Side chains at the interface of a ferredoxin minibinder

A proline in a loop, flanked by a cysteine and a valine, marks this site on ferredoxin, an iron-sulfur electron carrier. Around it lie nonpolar side chains, acidic residues and exposed backbone.

The target sequence is: MTYVVTDECVKCKYTDCVEVCPVDCFYEGEFMLVINPDECIDCGVCVPDCPIDAIKPETPELIEWVERAKHFIEHEKWQVITKKKPALPDADKFKDEKDKFNKYIGV

The starting design, a helical binder of 73 residues, is: QSRFQRALRRFIRRFLKRKGLSPGLEDRYFVLFYGSFRRLARSRSGRRKLRRLARKPEYRELFTAFIEEAENQ

Computed backbone of the complex, before any changes:
Amino acid sequence: MTYVVTDECVKCKYTDCVEVCPVDCFYEGEFMLVINPDECIDCGVCVPDCPIDAIKPETPELIEWVERAKHFIEHEKWQVITKKKPALPDADKFKDEKDKFNKYIGV
Amino acid sequence: QSRFQRALRRFIRRFLKRKGLSPGLEDRYFVLFYGSFRRLARSRSGRRKLRRLARKPEYRELFTAFIEEAENQ
Repeated sequence: MTYVVTDECVKCKYTDCVEVCPVDCFYEGEFMLVINPDECIDCGVCVPDCPIDAIKPETPELIEWVERAKHFIEHEKWQVITKKKPALPDADKFKDEKDKFNKYIGV
Repeated sequence: QSRFQRALRRFIRRFLKRKGLSPGLEDRYFVLFYGSFRRLARSRSGRRKLRRLARKPEYRELFTAFIEEAENQ
């Protein structure tokens, strides 16, 4: 079992969650963060630190996000992030928008 | 309080201080981390994660204490 970063993070990337992960399992790309499902210890301490509630426990409905995280880490070589960074420039504009992955990133 | 529980509390205190987080979070983090370690120990994939984590020097003492507690139960 793992926690998963979902659609809310797309184009926002607030990164508050990174500071509290005891195993440093967050990886960053250009448009969002992901959790490495092979490293996450399912402790849940990161959930309340995300200002837009993008981090959720894995469910069957979220398995595609687990697979996306694996793909970005393994094939697009997203790198570990251990320190908070400024959010993306327009994060506040995109924080309430839905279905952002399909609209802006695509498959 | 067991040896592992004391080691986990020491780890959490150091972690909170290192990250500049409130020391008042210790009890919440203890409950969450203790539960996490015990859940991971119940499955083969979870134990694999624990062994991978134990290779990091900062976690070695904590996992030694955890293994000793598990063997005594």

All structures and binding outcomes here come from computation, not measurement. Each candidate makes one substitution in the template, meaning the best design so far.

Binder Leu40, in helix 2, rests against target Ile41. What does L40Y do? The candidate is predicted to bind more weakly than the starting template. Its placement on the target is uncertain, so no contacts explain the loss.

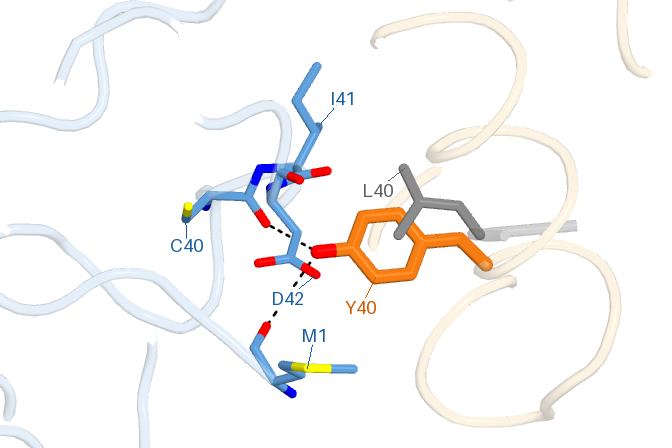
L40Y is shown near target Ile41 and Asp42, with the old side chain gray, the new one orange and target residues blue. In every panel, a dashed line is a polar contact in that particular model; the text goes by what most predictions agree on, which may be fewer bonds.

How does L40F fare at the same position beside target Ile41? It scores about level with the template, which stays. Phe40 touches target Ile41 and Asp42, while binder Leu53 loses target Val23. A ring evidently fits, so tyrosine's difficulty may lie in its hydroxyl.

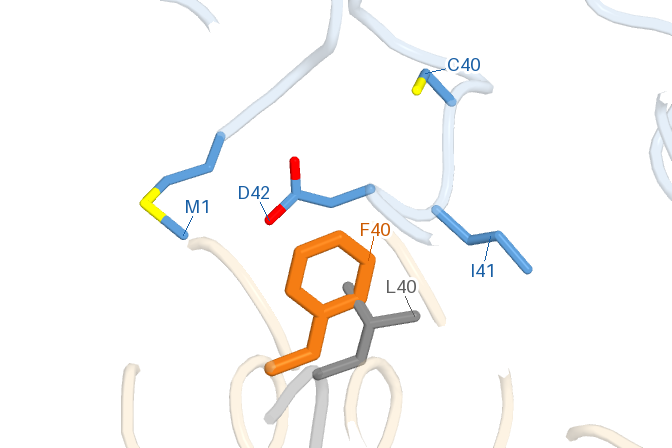
L40F is shown with target Met1, Cys40, Ile41 and Asp42.

What follows from Y29H, which replaces a helix 2 tyrosine lying against target Val45? Predicted binding hardly changes, and Tyr29 stays. The smaller histidine only grazes target Val20 and Val45, suggesting that close packing here adds little in this template.

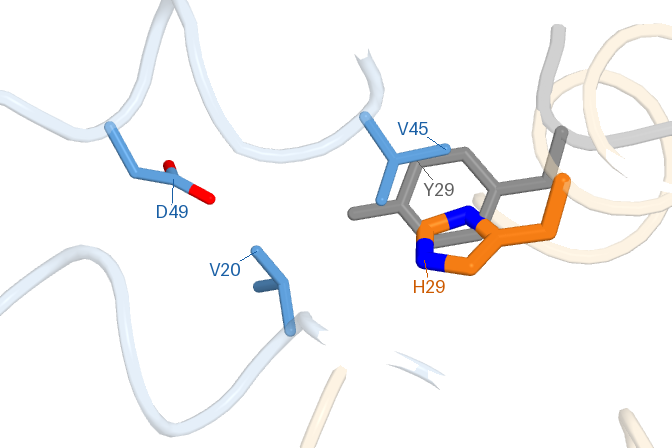
Y29H appears with target Val20, Val45 and Asp49.

Binder Leu32, in helix 2, also meets target Val45. How does L32M compare? It is computed to be neutral and is not kept. Methionine reaches target Gly44 as well as Val45, but binder Leu53 loses target Val23, perhaps offsetting any gain.

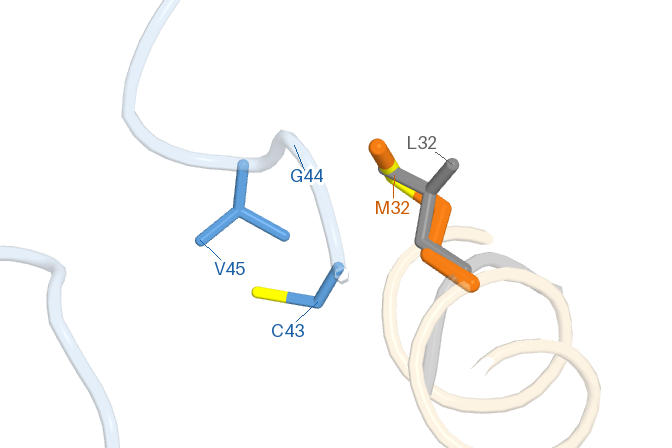
L32M appears with target Cys43, Gly44 and Val45.

In helix 1, binder Lys19 leans on target Glu19. What is the effect of K19Y? This candidate scores below the template and has no reliably modelled complex. One possible reason is the loss of a flexible, positive side chain beside an acidic surface.

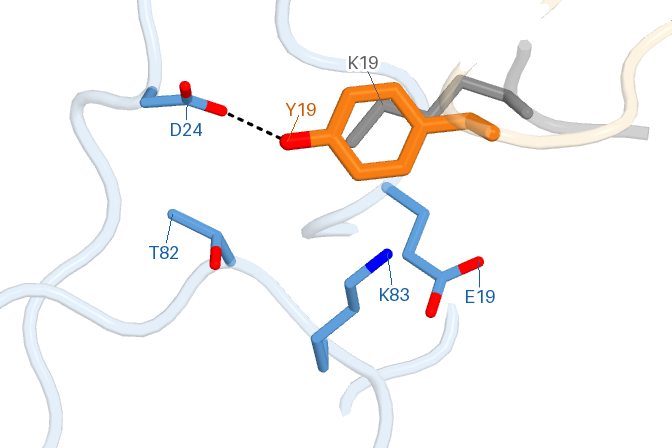
K19Y is drawn with target Glu19, Asp24, Thr82 and Lys83.

Binder Arg39, in helix 2, hydrogen bonds to the backbone of target Asp42. Where does R39N rank? It is about even with the template, which is retained. The shorter asparagine makes no lasting target contact, so the arginine's bond appears dispensable.

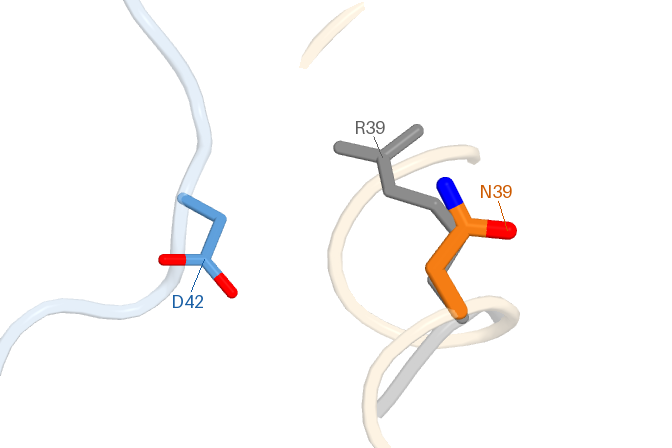
R39N is drawn with target Asp42.

What happens with S36M, in helix 2, where the serine hydrogen bonds to the backbone of target Ile41 and touches Cys43? The substitution is computed to be unfavorable. No dependable structure emerges, but methionine lacks the hydroxyl for that bond and may be too large for so close an approach.

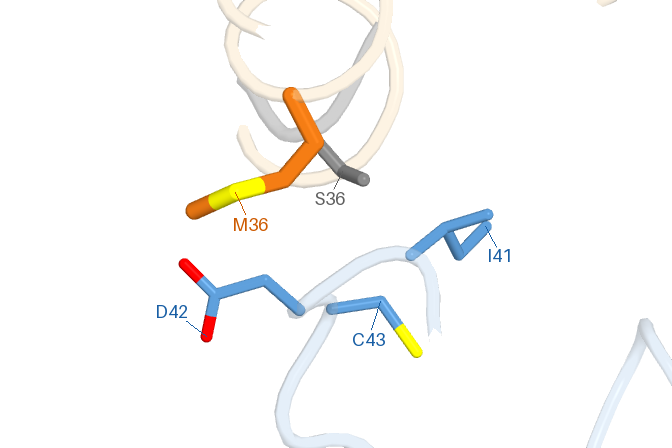
S36M is shown with target Ile41, Asp42 and Cys43.

Binder Lys49, in helix 3, hydrogen bonds to the target backbone at Met1, Pro37 and Cys40 and lies against Asp38. What does K49L bring? The result is inferior by the score. The binder's position is unresolved, though a likely cause is that leucine cannot donate side-chain hydrogen bonds to backbone carbonyls.

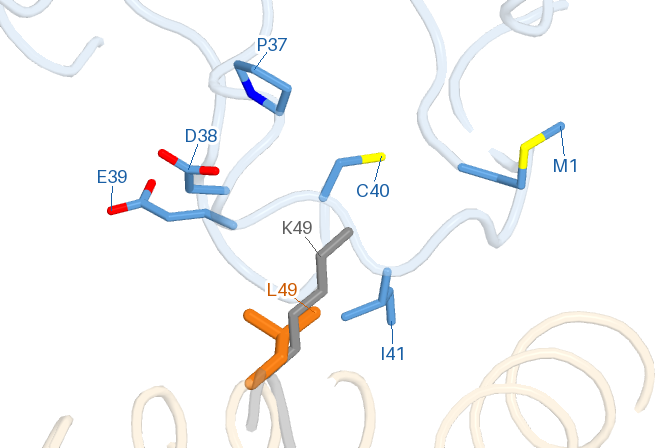
K49L is shown with target Met1 and Pro37 through Ile41.

Binder Gly35, in helix 2, has no regular contact with the target. How does G35A score? It roughly ties with the template and is set aside. Alanine makes no steady contact either, and its greater preference for helices brings no evident benefit.

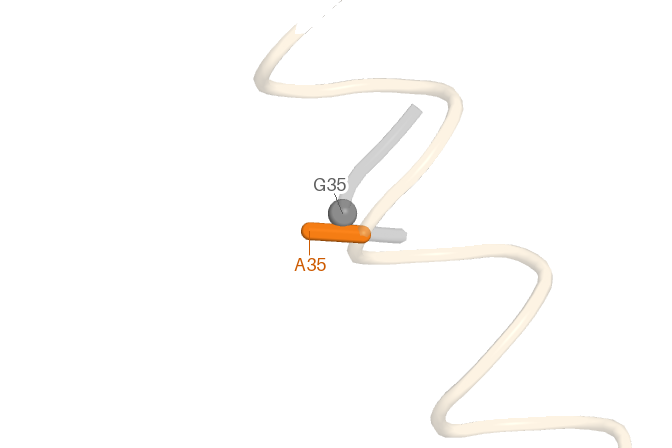
G35A is shown with no target residue close enough to draw.

What about L32Y, which puts a ring where the helix 2 leucine meets target Val45? Predicted binding is about the same, so Leu32 remains. Tyrosine also rests on Val45. With leucine, methionine and tyrosine performing alike, this position seems tolerant of shape.

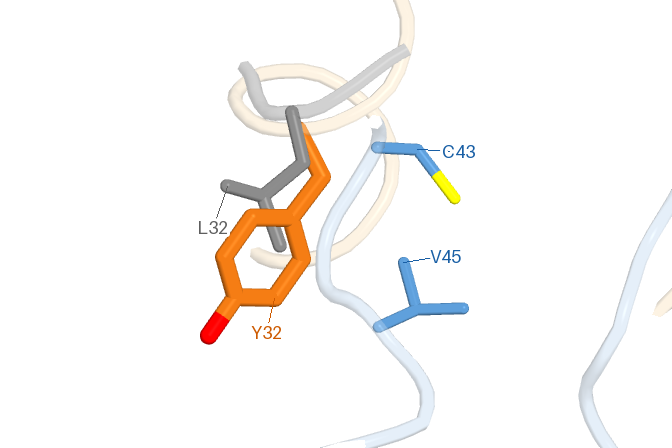
L32Y appears with target Cys43 and Val45.

Binder Phe33, in helix 2, sits against target Pro22, Cys43 and Val45. What comes of F33M? The candidate is predicted to bind far more tightly and becomes the template. Met33 touches target Pro22 and Ile41. Binder Tyr29 gains a hydrogen bond to the backbone of target Val20 and a contact with Pro22, while binder Lys19 forms a salt bridge with target Glu19. Exchanging a rigid ring for a flexible chain may let the neighboring residues settle into a better fit.

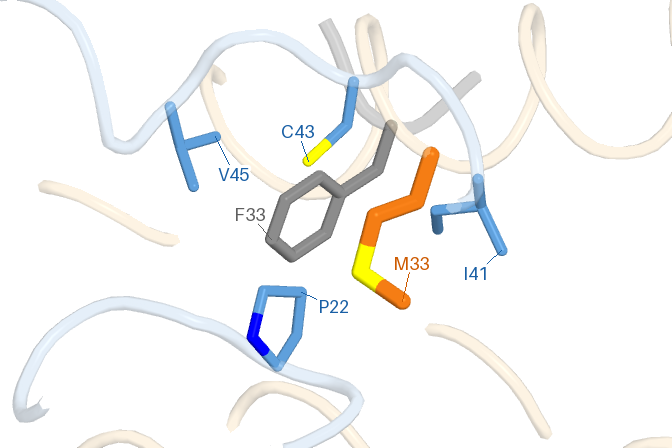
F33M appears with target Pro22, Ile41, Cys43 and Val45.

In this template, Lys49 of helix 3 still bonds to the backbone of target Met1, Pro37 and Cys40, and it lies along Asp38, Glu39 and Cys40. How does K49M fare? It scores below the template. Met49 keeps only the Asp38 contact, and packing is lost between binder Lys19 and target Glu19 and between binder Arg52 and target Asp38. Methionine approaches lysine in length, so both it and leucine probably suffer for lack of the charged amino group.

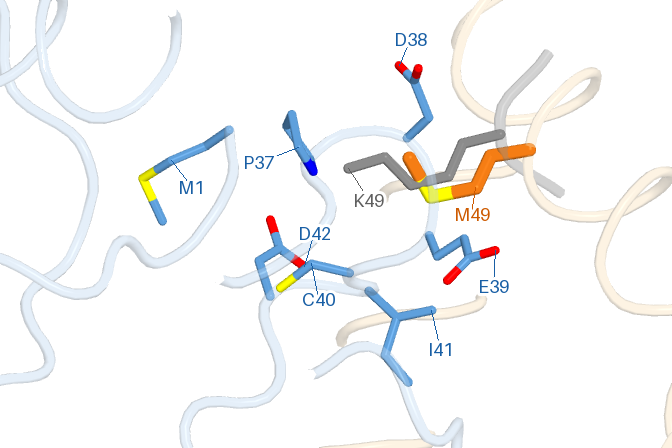
K49M is drawn with target Met1 and Pro37 through Asp42.

Binder Phe15, in helix 1, covers target Val20, Cys21 and Pro22. What does F15Q do? It is computed to be strongly unfavorable. Gln15 trades that packing for a hydrogen bond to the Pro22 backbone. Binder Arg18 gains a salt bridge to target Asp24, and binder Lys19 bonds to the backbone of target Glu19 and Cys21, giving up its Glu19 salt bridge and a bond to the Thr82 backbone. The new polar contacts apparently cannot replace the ring's nonpolar cover.

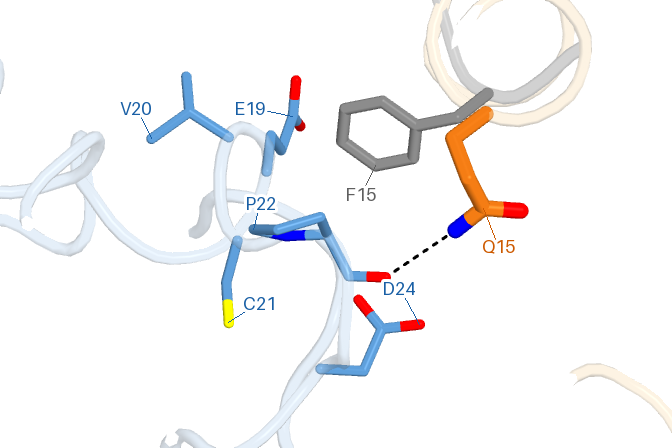
F15Q is drawn with target Glu19 through Pro22 and Asp24.

Binder Phe37, in helix 2, makes no consistent target contact. Where does F37L land? It scores above the template and is carried forward with Met33. Leu37 reaches target Ile41, and binder Phe63 meets target Val23. Binder Lys19 leaves target Glu19 for a salt bridge with Asp24, while binder Ser36 stops packing against Ile41. The smaller leucine may fit better beside Ile41, though the other shifts could contribute.

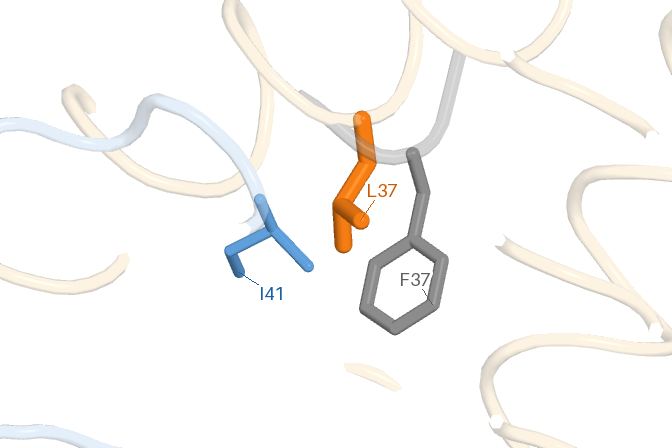
F37L is shown with target Ile41.

What follows when F15N replaces the helix 1 ring over target Val20, Cys21 and Pro22? This candidate is predicted to bind far more weakly, and Phe15 stays. Asn15 hydrogen bonds to the Pro22 backbone, and binder Lys19 exchanges a backbone bond at target Thr82 for one at Cys21. Amides of either length fare badly, which points to lost hydrophobic packing.

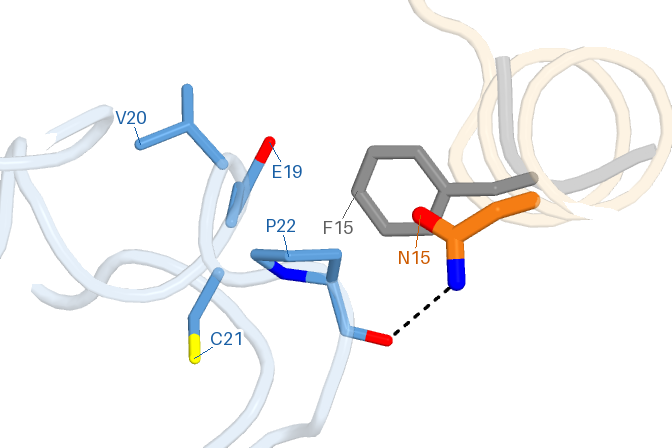
F15N is shown with target Glu19, Val20, Cys21 and Pro22.

Binder Phe4, near the start of helix 1, has no steady partner on the target. How does F4P compare? It is superior by the score and becomes the template. Pro4 has no steady partner either, and binder Lys49 loses its bond to target Met1, so the contacts do not explain the gain. Proline often suits a helix's first turn, and an effect on the binder's own fold is possible.

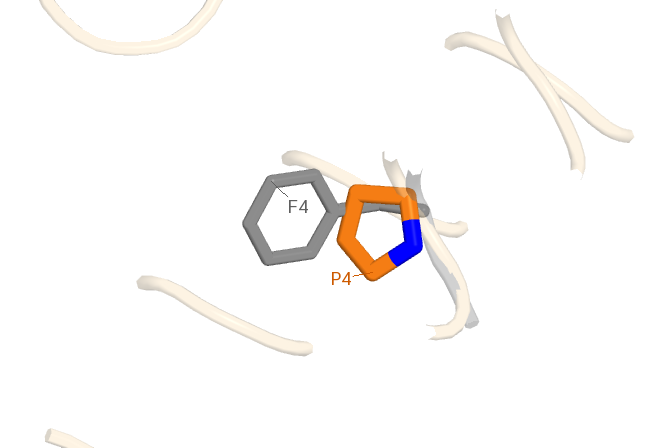
F4P appears with no target residue near enough to draw.

The best design overall carries F33M, F37L and F4P and is predicted to bind far more tightly than the start.

Its sequence is: QSRPQRALRRFIRRFLKRKGLSPGLEDRYFVLMYGSLRRLARSRSGRRKLRRLARKPEYRELFTAFIEEAENQ

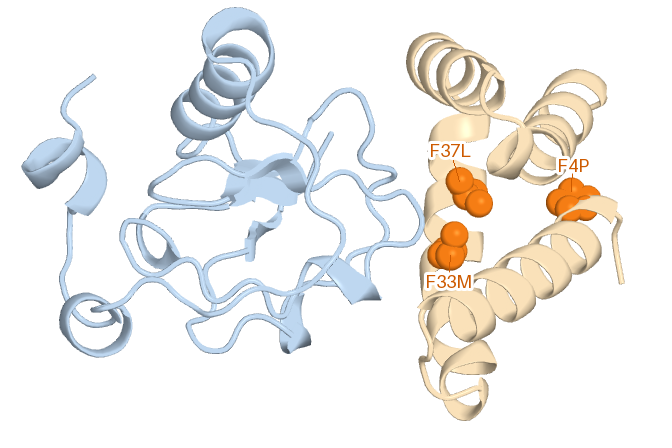
The whole final complex shows the target in pale blue and the binder in pale orange, with side chains that differ from the start as orange spheres.

Against this target, the predictions favor well-fitted nonpolar cover over Val20, Pro22 and Ile41. On the binder, that means the Phe15 ring and flexible Met33 against target Pro22, with Leu37 and Leu40 against target Ile41. They also favor hydrogen bond donors facing exposed backbone: small Ser36 at target Ile41, and long, charged Lys49 at target Pro37 and Cys40. Binder Lys19 suits the acidic patch of target Glu19 and Asp24, and Pro4 is preferred away from the interface.

Binder positions 29, 32, 35 and 39 tolerate the substitutions tried, at least in the starting design. The predictions argue against amides at binder position 15, nonpolar residues at 49, methionine at 36, tyrosine at 19 or 40, and phenylalanine at 33 or 37.